Researcher: The surface this binder covers, on gamma-glutamylcyclotransferase from Methanohalophilus, takes in two helical stretches and neighbouring loops rich in phenylalanine. The binder is a 92-residue minibinder.

Target sequence: MDIFVYGTLKKGFPNHHIIKDSVFIGKDTTADQYCMFDLGSFPAVVNTGNRCNIKGEVYCIDSDMLNSLDILEGKFFTRKKVKLESNREAWMYFLDTSACNTSNFPLIPNGDWNK

Starting binder sequence: MNKEDVREVFKELFEKLKNNPDLKIAYFIMSENAEKIEKEVEELFKKEEELADAEVWRFVKDLTLAILYENLSDDEYYKVLEEVLEAIEEVV

A model of the two together, with the target as the first chain:
């Protein structure tokens, strides 16, 4: 199954080691638009806005890895299937706005986390 | 959450690791790094007196996993990963 990652799981970012042995498919961008916020040490994309296409990376993972990622993303993120510009369908984690108010965080207007 | 709240989160995390026989190695590694953890907590609050719960949750998780990843073999790290993450979810 495919996962689309846009934050600290990307290659060269602090949590990449968690998925480092998974098969890298390629760089990709979400087909639909969302809003990405800067929470300081990590980005968060919400499903309640449409400011930009989100840039990221796609990995092929197994069900054990998907389970680990659900625990890693924890109570603040929920995954949904999204369509990518490559016409792939992938899992993507969205910040649950009922668990975290984003009004106090900067918007990342181009959807590309590079910190 | 403020700096003292984050210290309490780590205290509770240490107790959960200590009390789980499958996480003895994680408890030992985290205990050996207690001074590093305190230094990182001080650094976290240099610019802000309070942080959102999501920011604290991510900080605790990222720091804990970084310490364990640096000090465990790949096999041992992935063996404890899920239970450590579950323990963090319970304290934050």
């Amino acid at each position: 199954m495919d996962i689309f990652v846009y934050g600290t799981l990307k290659k060269g970012f602090p949590n990449h080691h968690i998925i480092k042995d998974s098969v890298f498919i390629g760089k990709d961008t979400t087909a639909d638009q969302y809003c990405m916020f800067d929470l300081g040490s990590f980005p968060a994309v919400v499903n309640t806005g449409n400011r930009c296409n989100i840039k990221g990376e796609v990995y092929c993972i197994d069900s054990d890895m998907l389970n680990s990622l659900d625990i890693l993303e924890g109570k603040f993120f929920t995954r949904k299937k999204v369509k990518l510009e490559s016409n792939r369908e992938a899992w993507m984690y969205f910040l649950d706005t009922s668990a975290c108010n984003t009004s106090n965080f900067p918007l990342i207007p181009n959807g590309d986390w590079n910190k | 959450m403020n700096k003292e709240d984050v210290r309490e989160v780590f205290k509770e995390l240490f107790e959960k690791l200590k009390n789980n026989p499958d996480l003895k190695i994680a408890y030992f590694i985290m205990s050996e790094n207690a001074e590093k953890i305190e230094k990182e907590v001080e650094e976290l609050f240099k610019k802000e007196e309070e942080l959102a719960d999501a920011e604290v949750w991510r900080f605790v998780k990222d720091l804990t996993l970084a310490i364990l990843y640096e000090n465990l073999s790949d096999d041992e790290y992935y063996k404890v990963l899920e239970e450590v993450l579950e323990a963090i979810e319970e304290v934050v």

How do they meet?

Modeller: Mainly through the binder's third and fourth helices. Helix 3 runs from the target's F42 and F76 across to its N15 and H17, while helix 4 returns from the target's H17 and K20 past its I71 to its K75. All structures and outcomes here are computed predictions rather than measurements. Each variant is compared with the working design, meaning the best one so far.

Researcher: Take W57L, in helix 3. Is binding up, down or flat?

Modeller: Predicted binding is up by a large margin. The tryptophan lies against the target's E73, G74, F76 and F77, whereas leucine touches its K75 and F76. Nearby, the binder's K61 trades packing against the target's L72 for a hydrogen bond to the backbone of I71, and the binder's E86 also reaches I71. The smaller side chain may let the helices settle more comfortably. W57L enters the working design.

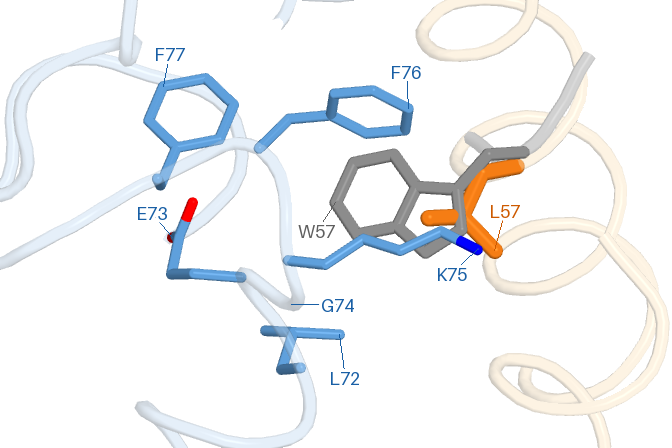
W57L near target E73, G74, K75, F76 and F77, with the old side chain gray, the new one orange and target residues blue. These views use one predicted model apiece and draw its polar contacts as dashes; the text counts only contacts that most of the models share.

Researcher: Does D62Y, further along that helix, undermine what the working design does well?

Modeller: Yes, severely, according to the prediction. Aspartate hydrogen-bonds to the target's N15, but with tyrosine no reliable arrangement of the complex emerges. A large ring may not fit where the short polar group sits. D62 stays.

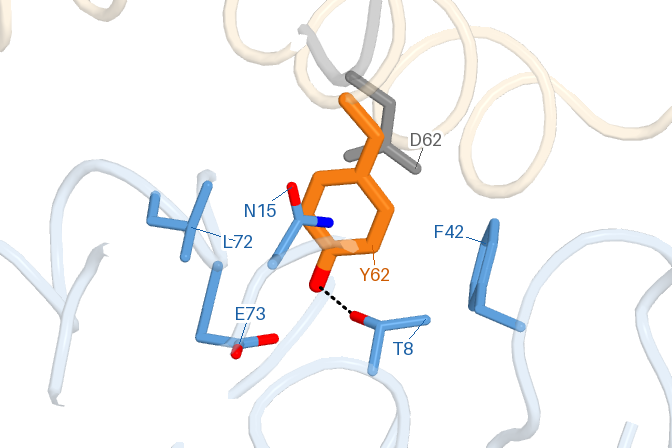
D62Y beside target T8, N15 and L72.

Researcher: Suppose E89K goes into helix 4. What happens to binding?

Modeller: It is expected to weaken greatly. Glutamate rests against the target's G74 and K75 and hydrogen-bonds to the backbone of K75. The lysine variant cannot be placed with confidence. It plausibly loses that bond while bringing positive charge toward the target's own lysine. We keep E89.

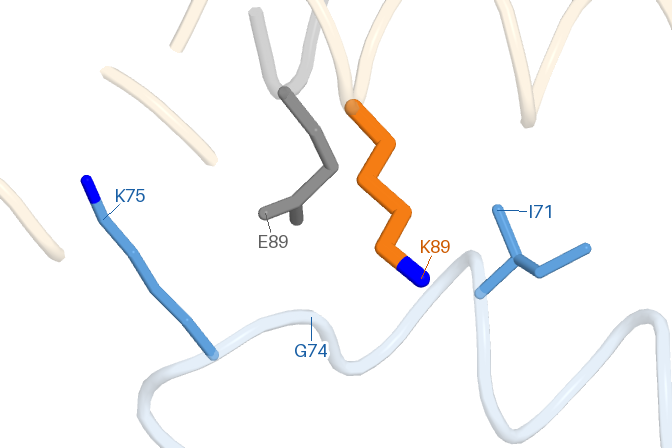
E89K with target I71, G74 and K75.

Researcher: What does K61R, in helix 3, do to the strength of the complex?

Modeller: It weakens the modelled complex sharply. Lysine hydrogen-bonds to the backbone of the target's I71 and L72, near the end of a helix, where free carbonyls can accept a compact ammonium group. Arginine keeps the charge but leaves the binding geometry uncertain, suggesting that its broad, flat tip suits the site poorly. K61 remains.

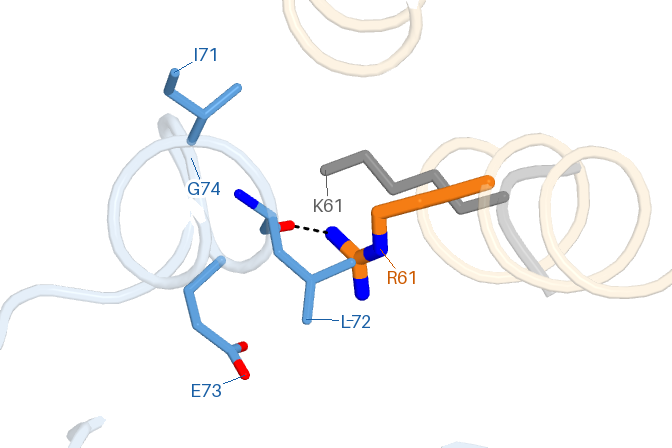
K61R next to target I71, L72, E73 and G74.

Researcher: Is L85G, in helix 4, an improvement in binding?

Modeller: No, it is a large predicted regression. Leucine makes hydrophobic contact with the target's I71 and L72, and the glycine variant finds no convincing position. Glycine has no side chain to pack and tends to loosen helices, so either effect could contribute. The leucine is retained.

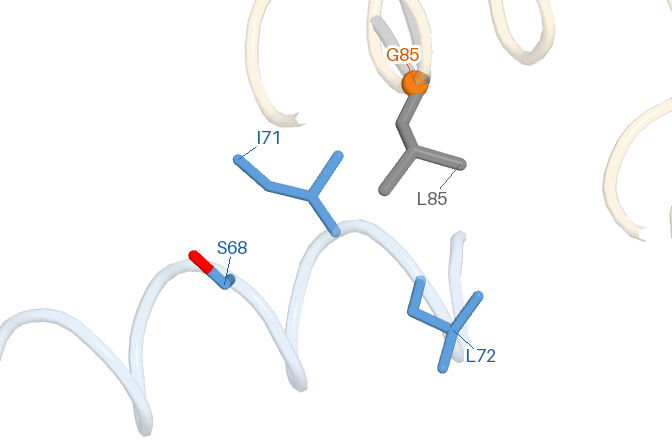
L85G laid onto the earlier design's pose, near target S68, I71 and L72.

Researcher: Would Y77K, earlier in that helix, help or hurt?

Modeller: It is predicted to hurt badly. Tyrosine both lies against the target's H17 and hydrogen-bonds to it. With lysine the complex is too uncertain to read contacts from, but a flexible, charged chain is probably a poor substitute for a ring against histidine. Y77 stays.

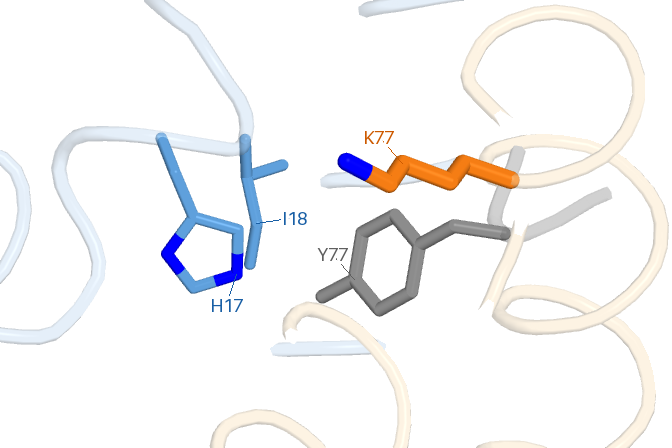
Y77K superimposed on the earlier design's pose, with target H17 and I18.

Researcher: And after A54V, in helix 3, is binding up, down or flat?

Modeller: Far up, in the prediction. Alanine touches the target's F76 and C100, and valine keeps both while reaching F42. Its extra methyl groups seem to fill spare room in this hydrophobic patch. A54V joins W57L in the working design.

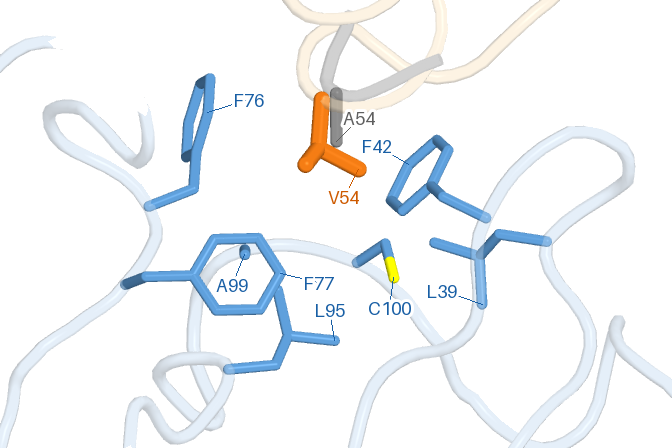
A54V among target L39, F42, F76 and C100.

Researcher: Does V92N, at the binder's C-terminus, undermine the working design?

Modeller: Yes, predicted binding falls. Both side chains only graze the target's K75, so the local contacts do not explain it. Elsewhere the changes are mixed: the binder's K61, L65 and Y69 gain packing, while its L57 loses contact with target K75 and its E82 loses a hydrogen bond to target S68. We keep valine.

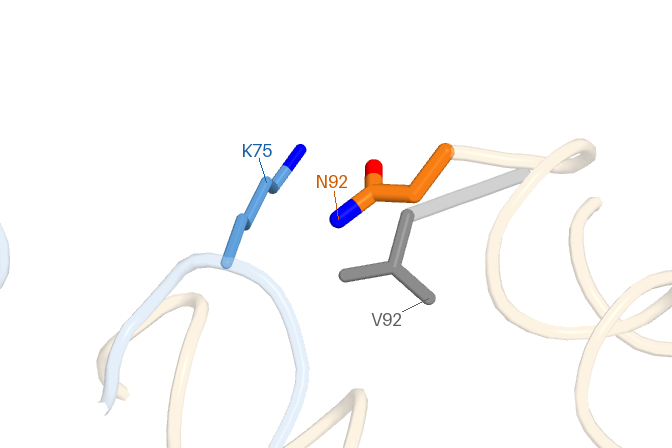
V92N beside target K75.

Researcher: Suppose helix 4 carries E82L. How does binding respond?

Modeller: It is expected to become much weaker. Glutamate hydrogen-bonds to the target's S68 and leans on its I71. Leucine could in principle pack there, but its side chain cannot make that bond, which may be why the variant has no dependable placement. The mutation is dropped.

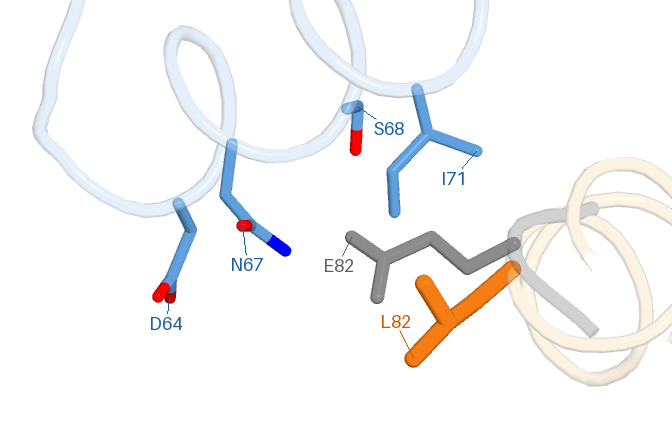
E82L overlaid on the earlier design's pose, near target N67, S68 and I71.

Researcher: Back at binder position 54, what does V54F do to the complex?

Modeller: It greatly weakens predicted binding. Phenylalanine keeps valine's partners, the target's F42, F76 and C100, and adds L39 and F105. However, the binder's D53 comes off target F76, and at the far end its Y69 meets target K20 while its D74 approaches the similarly charged target D21. I infer that the ring overfills the patch and shifts the binder, so more contact need not mean a better fit. V54 stays.

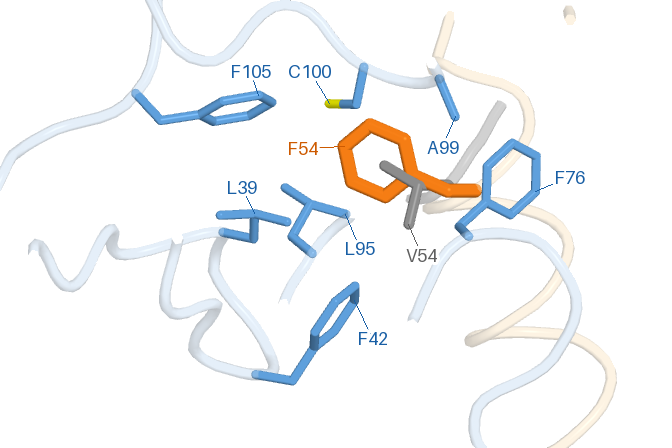
V54F among target L39, F42, F76, C100 and F105.

Researcher: Does the E89H variant improve binding?

Modeller: No, the computed result is much worse. Histidine touches the target's I71 and G74 but lacks glutamate's hydrogen bonds with K75. The binder's K61 also loses its bond to the backbone of target I71, and its E86 loses packing there. Together with E89K, this suggests that glutamate helps anchor the binder on that loop, and it stays.

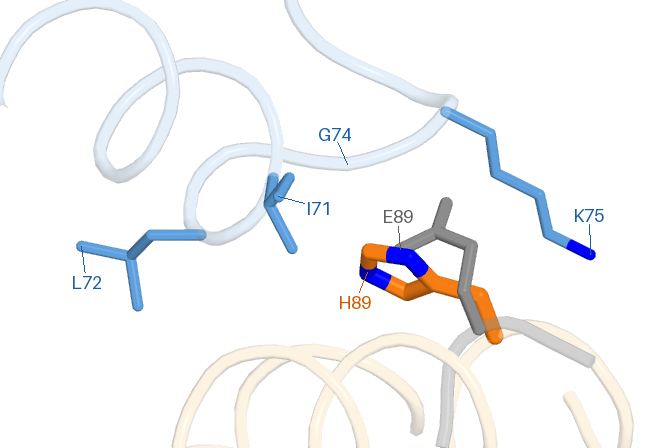
E89H with target I71, G74 and K75.

Researcher: Would R58S in helix 3, together with Y77E in helix 4, help or hurt?

Modeller: The pair hurts predicted binding severely. Arginine hydrogen-bonds to the target's T8, lies against F42 and forms a salt bridge with E73, while tyrosine engages the target's H17. The variant gives no trustworthy complex. Serine is probably too short to replace arginine, and glutamate lacks tyrosine's ring, but the blame cannot be divided between them. Neither is carried forward.

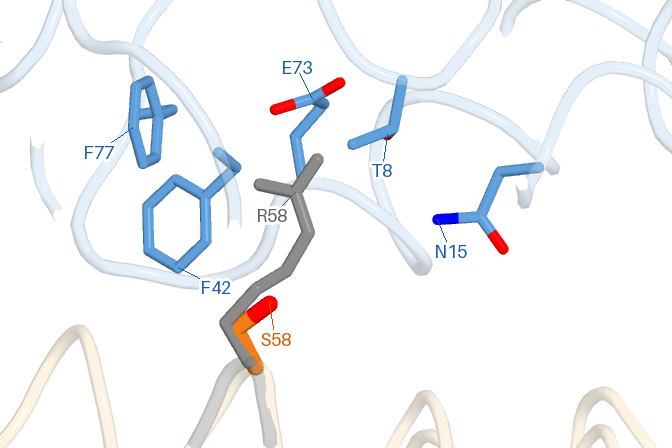
R58S near target T8, F42 and E73.

Researcher: With E86W in helix 4, is binding up, down or flat?

Modeller: Essentially flat, as modelled. Tryptophan touches the target's I71, as glutamate does. The binder's K61 gains packing against target L72, while its E82 loses the bond to target S68. The large ring finds no new partner and seems to add little, so E86 remains.

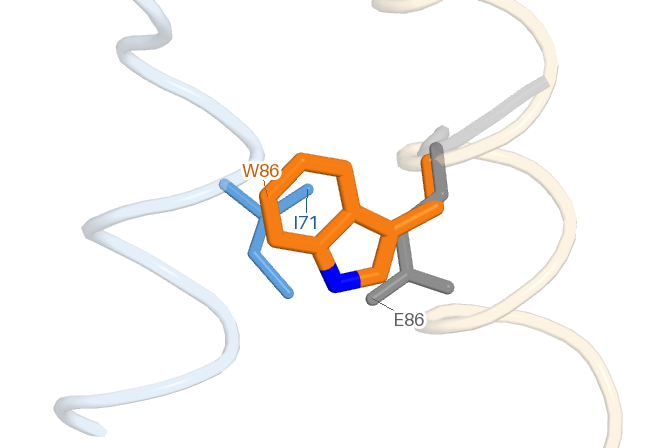
E86W beside target I71.

Researcher: Does Y78F, in the same helix, undermine what is already in place?

Modeller: No, it builds on it, and predicted binding improves. Tyrosine hydrogen-bonds to the backbone of the target's H17. Phenylalanine gives up that bond and settles against the target's I18, and the binder's K61 picks up packing with target L72. A hydroxyl must shed water to enter an interface, so a plain hydrophobic contact may be the better bargain here. Y78F is carried forward.

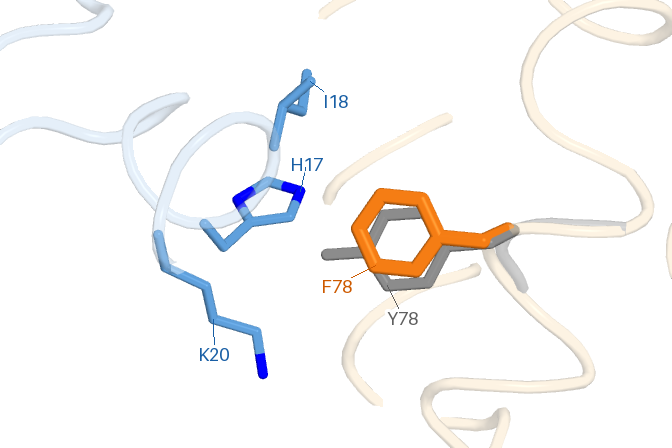
Y78F with target H17, I18 and K20.

Researcher: Suppose E55Q in helix 3 and E82D in helix 4 go in together. What happens?

Modeller: Binding is expected to improve. Glutamine keeps glutamate's contact with the target's F105 and adds a hydrogen bond to the backbone of L39, perhaps because an amide can donate as well as accept. At binder position 82, glutamate by now bonds to the target's N67 and S68. The shorter aspartate loses N67 but keeps the S68 bond and the packing against S68 and I71. Both mutations enter the working design, though neither can be credited alone.

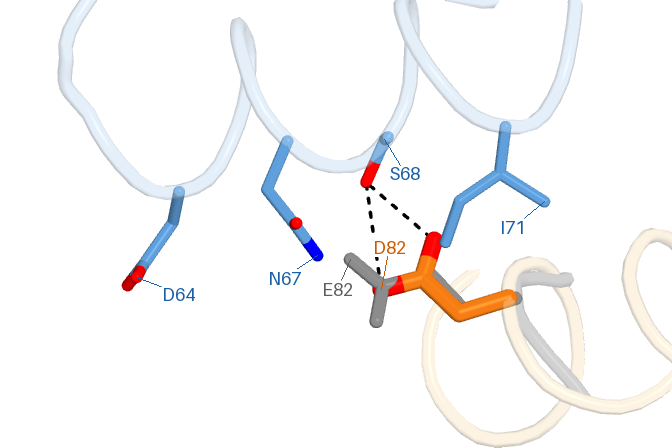
E82D near target N67, S68 and I71.

Researcher: What does V92K do to the strength of the complex?

Modeller: Nothing notable is predicted. Valine brushes the target's K75, while lysine has no lasting partner. The binder's Y69 gains contact with target K20, and the backbone of its E89 loses a hydrogen bond to target K75. The terminal side chain seems to contribute little directly, which leaves the cost of V92N unexplained. V92 stays.

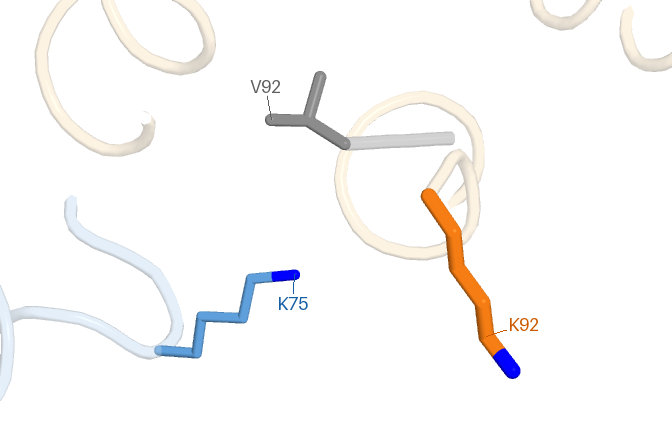
V92K beside target K75.

Researcher: Is D62S, in helix 3, an improvement?

Modeller: No, computed binding is about the same. Aspartate's hydrogen bond to the target's N15 gives way to a faint contact, and the binder's Q55 gains packing against target F42. The bond therefore looks dispensable, which supports bulk as the trouble with D62Y. The working design keeps D62.

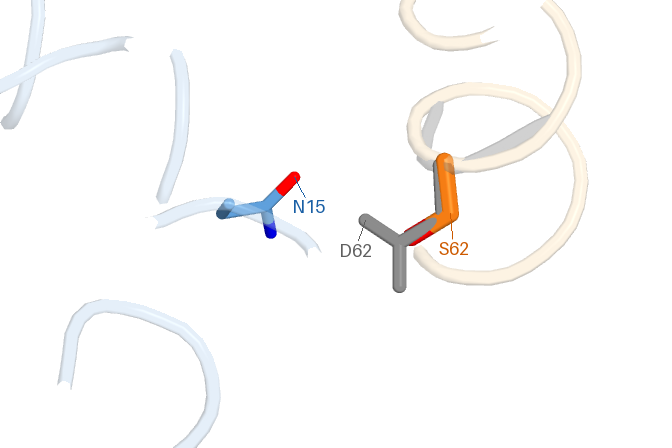
D62S beside target N15.

Researcher: Which design ranks highest overall?

Modeller: The one carrying A54V, E55Q, W57L, Y78F and E82D. Its predicted binding is far better than the starting design's, and its interface is modelled with confidence.

Its sequence: MNKEDVREVFKELFEKLKNNPDLKIAYFIMSENAEKIEKEVEELFKKEEELADVQVLRFVKDLTLAILYENLSDDEYFKVLDEVLEAIEEVV

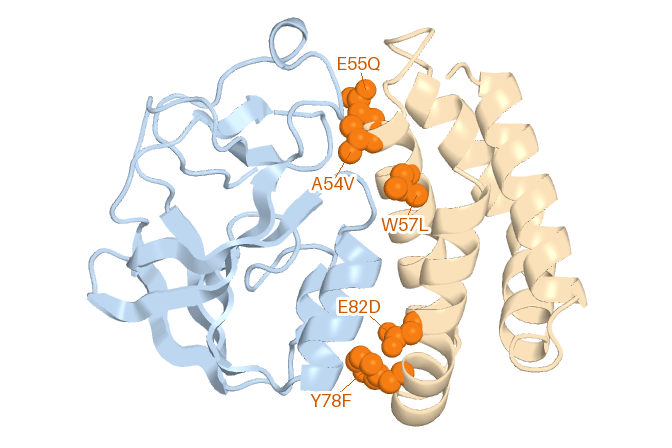
The whole final complex, with the target pale blue, the binder pale orange and side chains that differ from the start as orange spheres.

Researcher: So what does this target want from a binder?

Modeller: The predictions favor hydrophobic side chains sized to their sites: valine at 54 against the target's F42, F76 and C100, leucine at 57 against its K75 and F76, phenylalanine at 78 on its I18, and leucine at 85 on its I71 and L72.

Around those, they favor specific polar partners: lysine at 61 and glutamate at 89 for the target backbone from I71 to K75, tyrosine at 77 for its H17, and an acidic residue at 82 for its S68. Aspartate there and glutamine at 55 are supported as a pair. Arginine at 58, bridging to the target's E73, looks worth keeping, though no variant isolates it.

They argue against large aromatic rings at binder positions 54, 57 and 62, glycine at 85, leucine at 82, lysine at 77, lysine or histidine at 89, and asparagine at 92. Serine at 62, tryptophan at 86 and lysine at 92 are tolerated without predicted gain. At 61, even the charge-preserving swap to arginine is one to avoid.